# Mutations in a minibinder against a GNAT-family N-acyltransferase

The starting design is a 64-residue, three-helix minibinder set against a predicted GNAT-family N-acyltransferase from Alteromonadaceae, or possibly one domain of it.

Target: MIYSIEAVRWHTARPHLEALRRTVFVLEWQLPESAEFDELDTDAHHVLVIGENKKPIATGRLTQTGELGRIAVLRGYRNMTVYKTLFSALLKLASVNNIQQVKVQSALESVEYHQTRGFKPEGPVFMEAGVPMQKMVCQLTKFDLPDVEHIH

Starting design: MSSSSEDRKEIIRRLYKRLQMGFEEEDIEKLMKKFGFSPGDSLEKQIEILKELIEIFSLLIRIF

Backbone model:
């Protein structure tokens, strides 16, 4: 067995969720902790990807409004199988919770690419850490990850 | 010209660091090759391919 998936809530899985985000975002990428944890965690849906020896190796978040984020994958596990597993679980959670649209934050320079993938801009451009950003929304049934096997 | 070359090398370093948020280093090298990068190609071509990869996989790469 390569990987298993657990849909979890913050209260139940907080130590594992915090450890993964801290390891990847704070320790490895040196992002400020305040940028990686917020009040939406309490009511959000979370996923844990479990590897060998019941080791949590990746996580992702789906908020009550359908925003996908907080994708943290340990070094050594950053492959498309893990990403497909993780996002499939998040989309299933959206479906069973009647969330019809998923949302992501996109750098402004990537907006046109996301539009070719079924996303549309929602709301104004805003600045985050000096980067102009645009919230993007996609119908749940049209969301998909890039297929590395068929990209030139 | 020399300072332009140093500026481009710094851009490449930053783009590579962004891709490493979502991929292993050896996989980035494979993707670069698959997108047409060869040793000896210009820095400009390297930047072009790195920017394309970041755009394609932007959902997996954190924006600060």
């Amino acid at each position: 067995m390569i990987y298993s998936i657990e849909a979890v809530r913050w209260h139940t899985a907080r130590p594992h969720l915090e450890a993964l985000r801290r390891t990847v975002f704070v320790l490895e990428w040196q992002l400020p902790e305040s940028a990686e944890f917020d009040e939406l965690d309490t009511d959000a849906h979370h996923v844990l990807v479990i590897g060998e020896n019941k080791k949590p190796i990746a996580t992702g978040r789906l908020t009550q409004t359908g925003e996908l984020g907080r994708i943290a994958v340990l070094r050594g596990y950053r492959n498309m199988t893990v990403y497909k597993t993780l996002f499939s679980a998040l989309l299933k959670l959206a479906s069973v919770n009647n969330i019809q649209q998923v949302k992501v934050q996109s750098a402004l320079e990537s907006v046109e690419y996301h539009q070719t993938r079924g996303f549309k801009p929602e709301g104004p451009v805003f600045m985050e850490a000096g980067v102009p950003m645009q919230k993007m929304v996609c119908q749940l049934t049209k969301f998909d990850l890039p297929d590395v096997e068929h990209i030139h | 010209m020399s300072s332009s070359s140093e500026d481009r090398k710094e851009i490449i370093r930053r783009l590579y660091k962004r891709l490493q948020m979502g991929f292993e280093e050896e996989d980035i090298e494979k993707l670069m090759k698959k997108f047409g990068f060869s040793p000896g190609d210009s820095l400009e071509k390297q930047i072009e391919i790195l920017k394309e990869l970041i755009e394609i996989f932007s959902l997996l790469i954190r924006i600060f």

Binder helix 1 rests on target Trp29, and the following loop hydrogen-bonds to the backbone around target Arg78. Helix 2 meets the target's C-terminal tail, while helix 3 lies along hydrophobic target residues including Tyr83, Phe87 and Pro146. All structures and binding effects described here are computed predictions, not laboratory measurements.

Round 1. Tyrosine goes in place of the binder's terminal Phe64, which grazes target Leu31, Glu128 and Ala129. Predicted binding is about the same, so the starting design remains the parent sequence, the best design so far. Tyrosine hydrogen-bonds to target Glu128, perhaps merely replacing bonds to water.

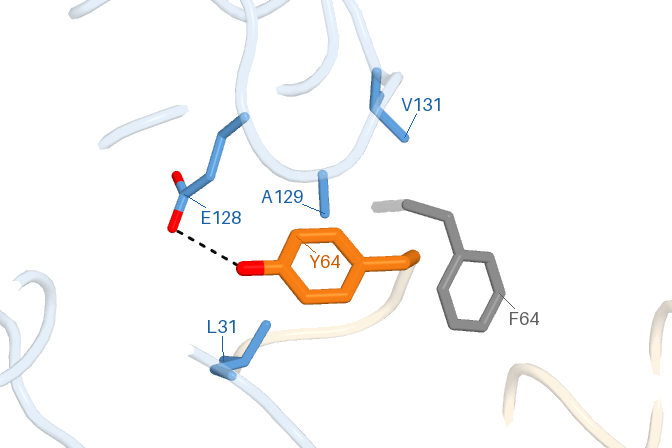
Tyrosine (orange) in place of Phe64 (gray, overlaid on the new pose), with target Leu31, Glu128, Ala129 and Val131 (blue). These views use one predicted model apiece and draw its polar contacts as dashes; the text counts only contacts that most of the models share.

Round 2. Aspartate in place of Glu55, which lies against target Tyr113 from helix 3, accompanies isoleucine in place of the loosely held Phe64. The variant is expected to bind comparably and is not kept. Asp55 adds a hydrogen bond to target Ser110 and Ile64 meets target Val131, without evident net benefit.

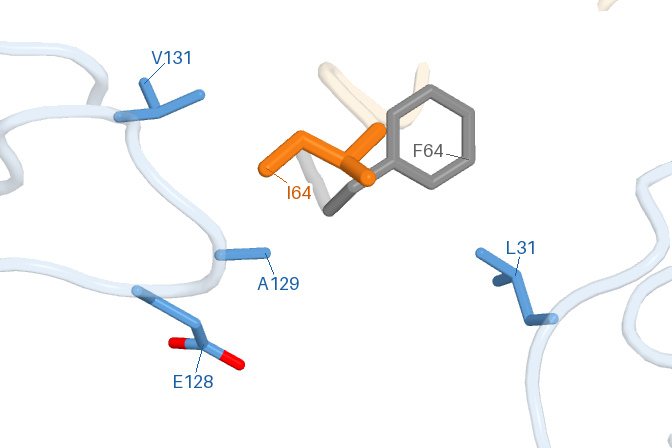
Isoleucine in place of Phe64, with target Leu31, Glu128, Ala129 and Val131.

Round 3. Helix 1 takes tyrosine in place of Gln20, which rests on target Trp29 and hydrogen-bonds through its backbone to target Arg78. This design is predicted to bind more weakly and is dropped. Its pose is too uncertain for contacts to explain why.

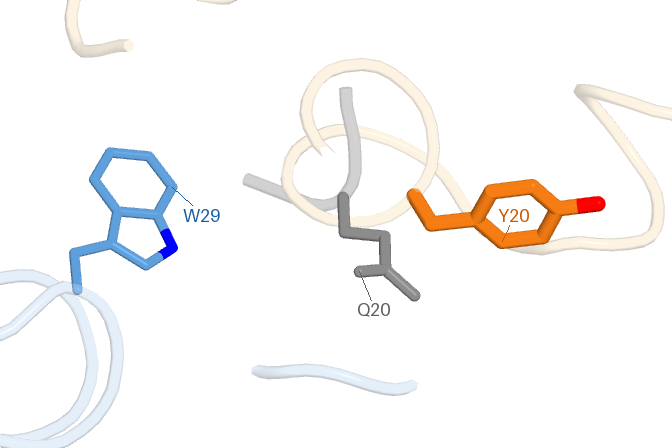
Tyrosine in place of Gln20, with target Trp29.

Round 4. The mutation is threonine in place of Lys34, a helix 2 residue hydrogen-bonded to the backbone of target Val148. Little change in binding is predicted, and lysine stays. Threonine sits against that valine instead, suggesting the hydrogen bond is dispensable.

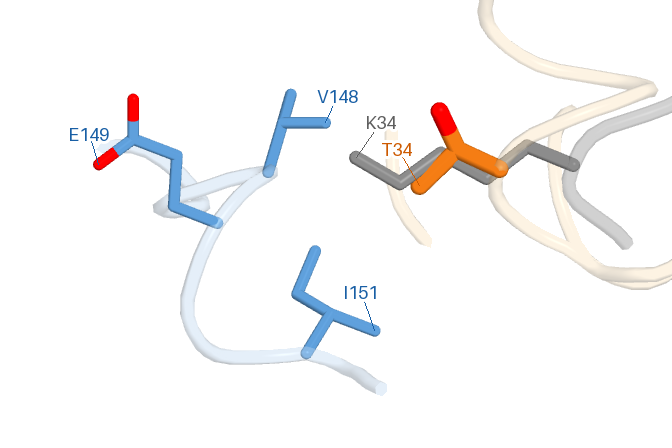
Threonine in place of Lys34, with target Val148, Glu149 and Ile151.

Round 5. Histidine goes in place of Lys34, the partner of target Val148, and tyrosine in place of Phe57, which contacts target Pro146 and Val148 from helix 3. Expected binding is similar, and neither is retained. His34 meets target His150, while Tyr57 preserves the ring's contacts, its hydroxyl apparently adding little.

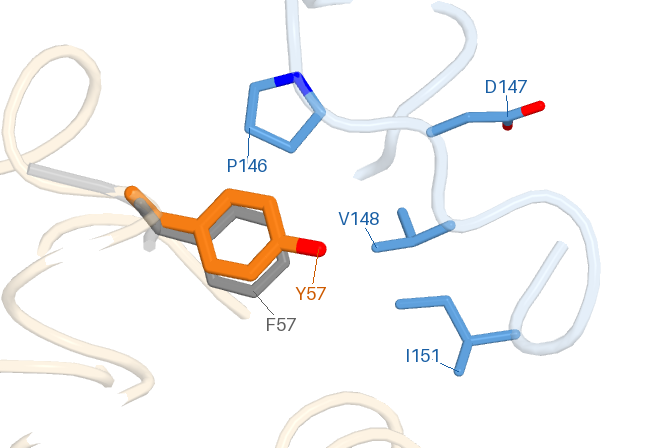
Tyrosine in place of Phe57, with target Pro146, Asp147, Val148 and Ile151.

Round 6. The binder's tail receives glutamine in place of Arg62, which touches target Phe25 and forms a salt bridge with target Glu36 near target Arg70. The variant is predicted to bind about as tightly, so arginine stays. Glutamine hydrogen-bonds to the backbone of target Gln105; this and reduced charge repulsion may offset the lost bridge.

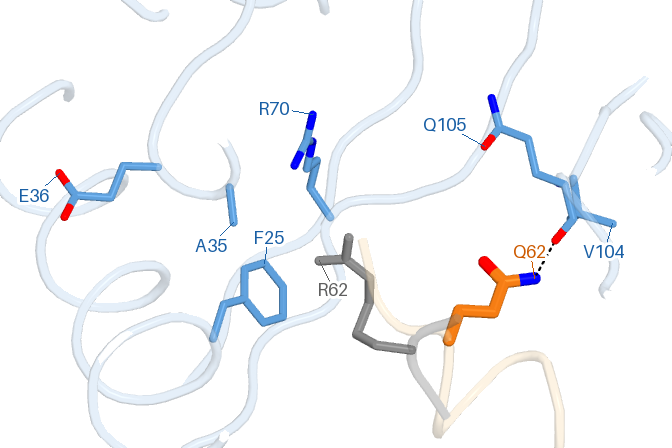
Glutamine in place of Arg62, with target Phe25, Glu36, Arg70 and Gln105.

Round 7. Tyrosine in place of Phe23, a loop residue brushing target Arg78, is paired with histidine in place of Arg62, the partner of target Glu36. The result is expected to be a weaker binder and is discarded. No reliable pose emerges, and neither mutation can be singled out.

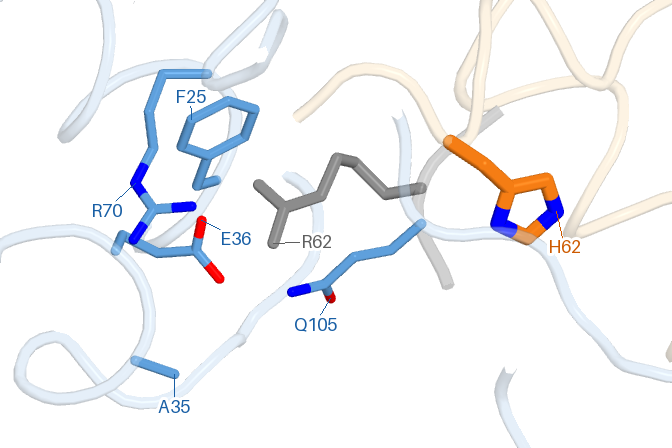
Histidine in place of Arg62, overlaid on the earlier pose, with target Phe25, Glu36 and Arg70.

Round 8. Helix 3 takes phenylalanine in place of Leu60, which contacts target Tyr83 and Phe87, and the tail takes histidine in place of the lightly engaged Phe64. This design is predicted to bind more tightly and becomes the parent sequence. Phe60 keeps both aromatic neighbours and adds target Met80 and Leu145, while His64 meets target Val131. Fuller occupation of a hydrophobic pocket is a plausible reason, although the mutations are not tested separately.

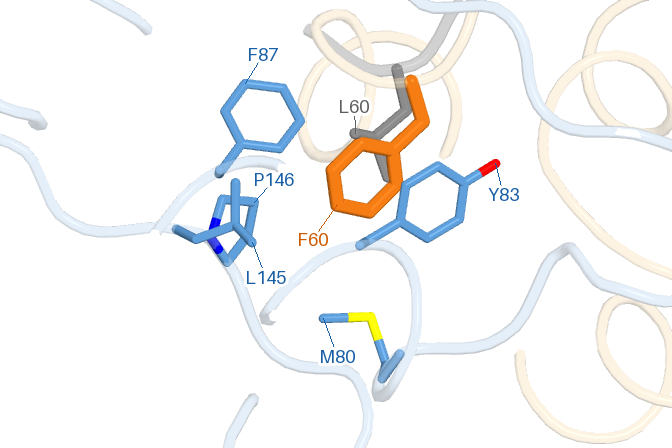
Phenylalanine in place of Leu60, with target Met80, Tyr83, Phe87 and Leu145.

Round 9. Leucine goes in place of Glu52, a helix 3 residue with no consistent target contact. Predicted binding hardly changes, and glutamate remains. The pose shifts, trading contacts elsewhere, but leucine also finds no lasting partner.

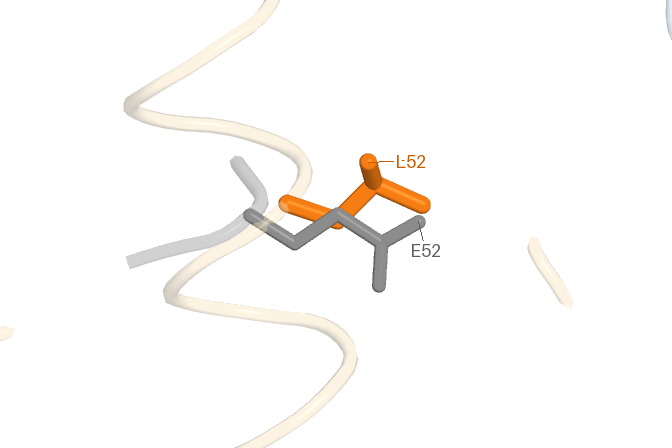
Leucine in place of Glu52, with no target residue near enough to draw.

Round 10. The loop after helix 1 receives aspartate in place of Glu24, which hydrogen-bonds to the backbone of target Gly76, Tyr77 and Arg78. The variant is expected to be a stronger binder and is carried forward. Aspartate retains those bonds and adds packing and a backbone-to-backbone hydrogen bond with target Arg78. Its shorter side chain probably draws the loops together, as binder Phe23 and Asp27 now reach target Met80 and Asn79, respectively.

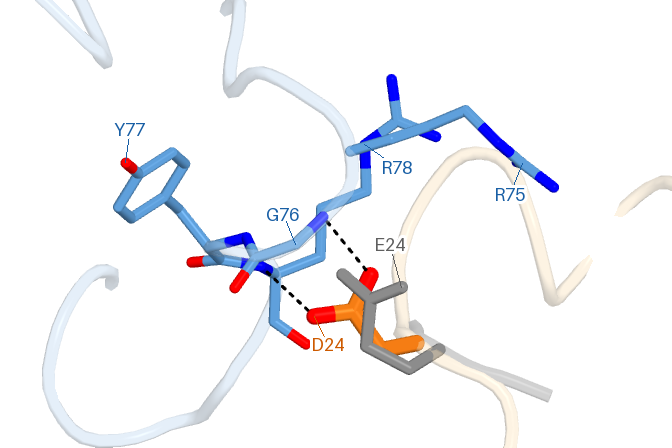
Aspartate in place of Glu24, with target Arg75, Gly76, Tyr77 and Arg78.

Round 11. Alanine goes in place of Ile56, which contacts target Tyr113 and Pro146 from helix 3, and glutamine in place of His64, which now rests on target Leu31. The design is predicted to bind more weakly and is set aside. Ala56 meets target Tyr113 and Ile151 but misses the proline, and Gln64 scarcely reaches the target. Reduced packing at either position could be responsible.

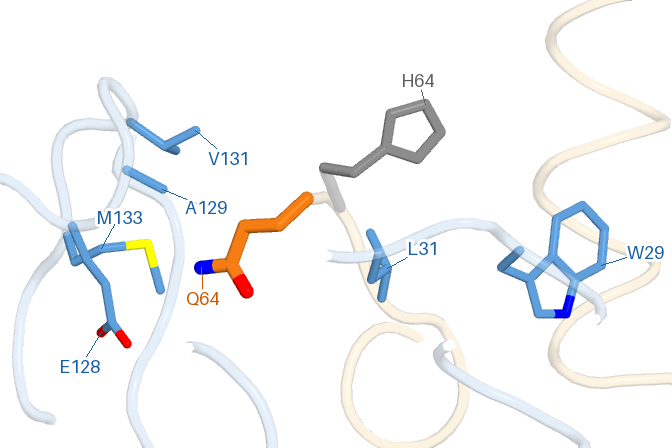
Glutamine in place of His64, with target Trp29, Leu31, Glu128 and Val131.

Round 12. Isoleucine in place of Phe23 accompanies lysine in place of Phe60. Both rings contact target Met80 and Tyr83, and Phe60 also reaches target Phe87 and Leu145. A far weaker binder is expected, and the parent sequence stands. Ile23 only skims target Arg78, while Lys60 lies against target Tyr83 and Phe87. Placing a charge among hydrophobic residues is probably costly, though losing the Phe23 ring may also matter.

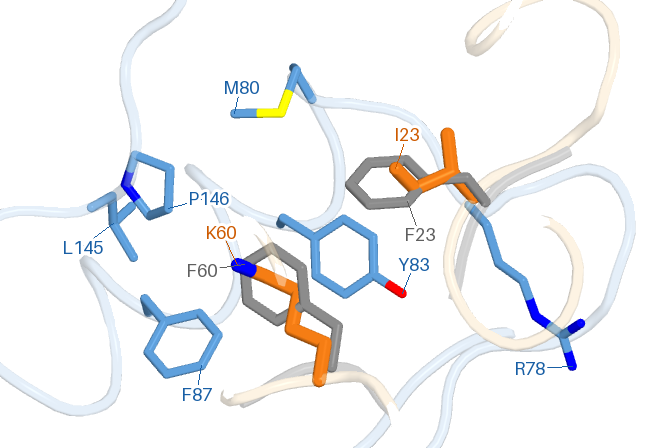
Lysine in place of Phe60 and isoleucine in place of Phe23, with target Arg78, Met80, Tyr83 and Phe87.

Round 13. Valine is tried in place of Ile56, against target Tyr113 and Pro146. Binding is predicted to be much the same, so isoleucine stays. Valine maintains both contacts, suggesting that a smaller branched side chain suffices.

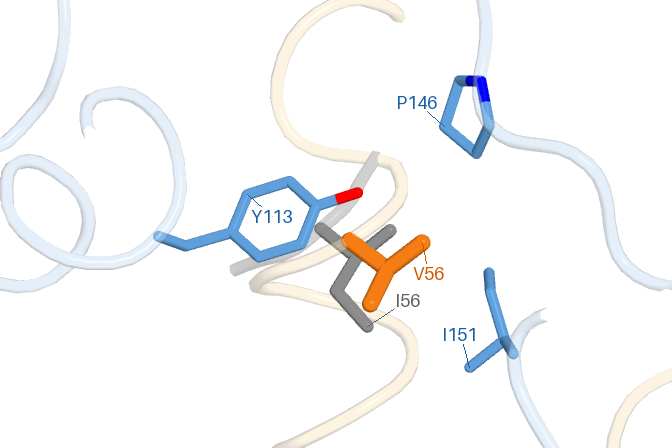
Valine in place of Ile56, with target Tyr113, Pro146 and Ile151.

Round 14. Helix 1 takes isoleucine in place of Met21, which leans on target Trp29. The variant is predicted to bind more weakly and is not kept. Isoleucine still touches the tryptophan, but binder Gln20 loses its hydrogen bond to target Arg78 and binder His64 leaves target Leu31. Branching near the backbone may disturb a fit that flexible methionine allows.

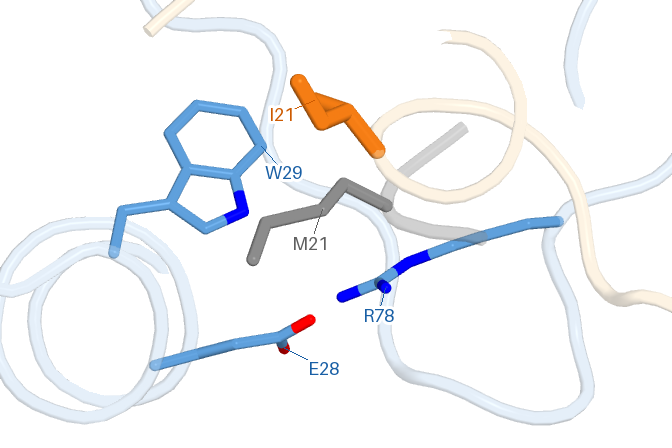
Isoleucine in place of Met21, with target Glu28, Trp29 and Arg78.

Round 15. Arginine goes in place of His64, the neighbour of target Leu31. An equivalent binder is expected, and histidine remains. Arginine hydrogen-bonds to the backbone of target Trp29, apparently an even exchange for the lost packing.

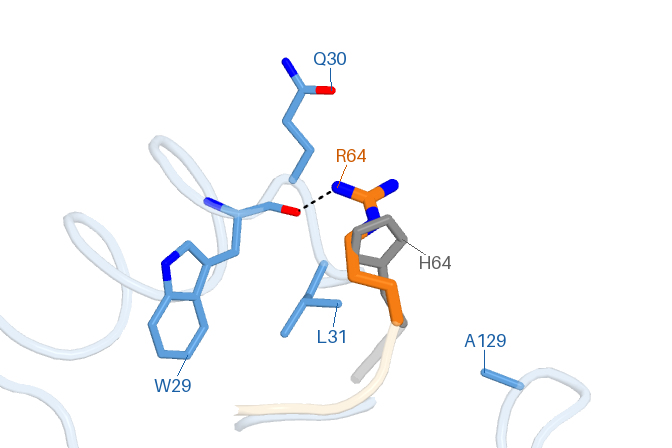
Arginine in place of His64, with target Trp29, Gln30 and Leu31.

Round 16. The mutation is serine in place of Glu55, which contacts target Ser110 and Tyr113, hydrogen-bonding to the former through its backbone. Predicted binding holds level, and the parent sequence is unchanged. Serine makes only glancing contact, implying that glutamate contributes little overall.

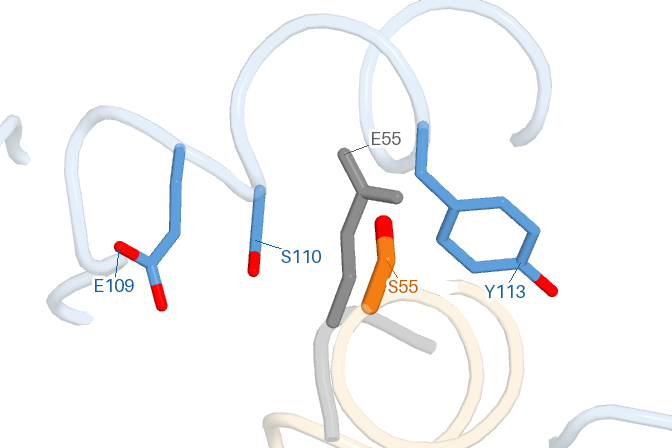
Serine in place of Glu55, with target Glu109, Ser110 and Tyr113.

Round 17. The binder's tail takes methionine in place of Ile63, which sits on target Ala107 and Val131. The variant is expected to bind similarly and is not adopted. Methionine covers the same patch, which seems to accept either hydrophobic shape.

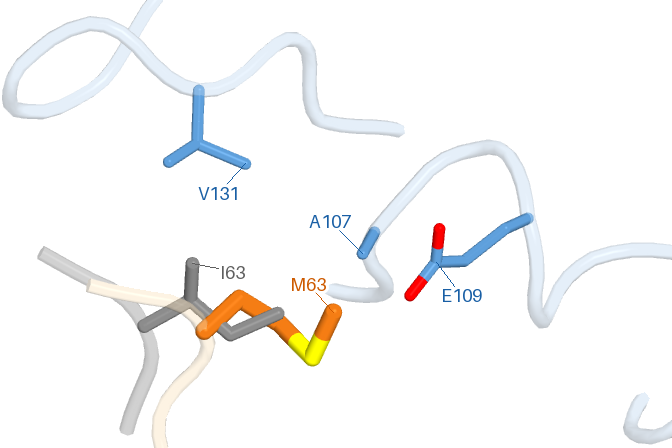
Methionine in place of Ile63, with target Ala107, Glu109 and Val131.

Round 18. Glutamine goes in place of Glu55, beside target Ser110 and Tyr113. No clear change in binding is predicted, and glutamate stays. Glutamine keeps only the tyrosine contact, so the negative charge again appears unnecessary.

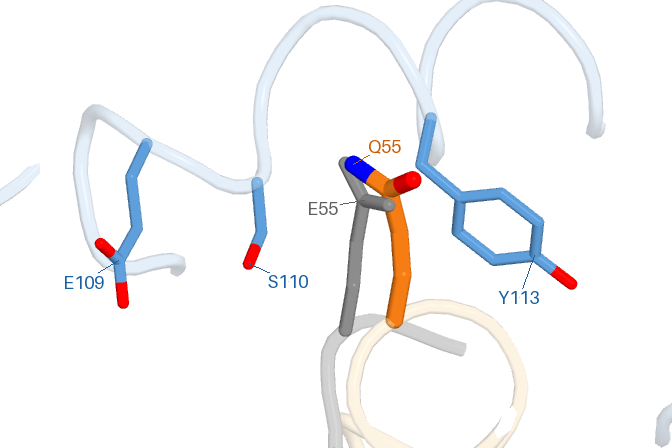
Glutamine in place of Glu55, with target Glu109, Ser110 and Tyr113.

Round 19. Helix 2 receives alanine in place of Phe35, which presses on target Ile151. This design is predicted to bind more tightly and is kept. Alanine hardly meets the target, but binder Glu52 now reaches target Ile151 and binder Phe57 reaches target Asp147. Removing the ring may let the target's tail settle against helix 3. Other contacts are lost, however, including a salt bridge from binder Lys34 to target Glu149, so the explanation is tentative.

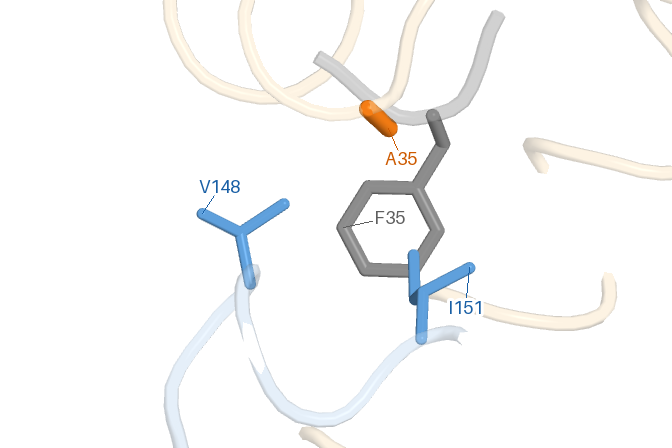
Alanine in place of Phe35, with target Val148 and Ile151.

The best design comes from round 19 and carries Asp24, Ala35, Phe60 and His64. It is expected to be a far stronger binder than the starting design, and its interface is modelled with confidence.

Final design: MSSSSEDRKEIIRRLYKRLQMGFDEEDIEKLMKKAGFSPGDSLEKQIEILKELIEIFSLFIRIH

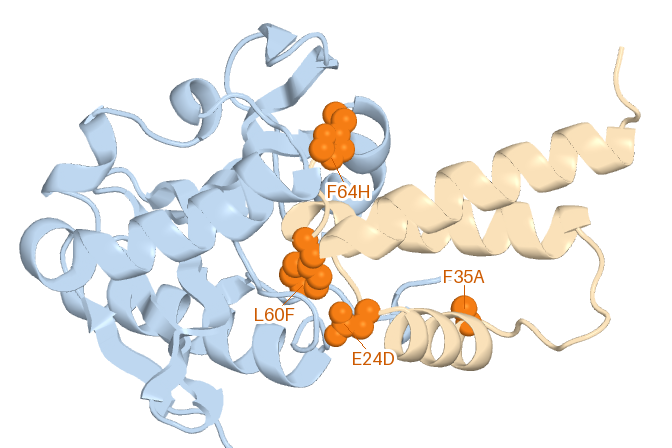
The final complex, with the target pale blue, the binder pale orange and mutated side chains as orange spheres.

Against this target, the predictions favor a hydrophobic face on binder helix 3, formed by Ile56, Phe57, Leu59 and Phe60. The last places a large ring among target Met80, Tyr83, Phe87 and Leu145, while position 56 accepts isoleucine or valine. They also favor a short carboxylate at binder position 24 to engage the target backbone from Gly76 to Arg78, methionine at 21 against target Trp29, and a small side chain at 35. Binder Gln20 and the aromatic Phe23 are worth preserving, whereas positions 34, 52, 55 and 62 to 64 tolerate some variation, and new hydrogen bonds there need not improve predicted binding.

The predictions disfavor tyrosine at binder position 20 and isoleucine at 21. They also disfavor three pairs whose members are not tested alone: Tyr23 with His62, Ala56 with Gln64 and, most strongly, Ile23 with Lys60, which removes two rings and puts a charge in the hydrophobic pocket.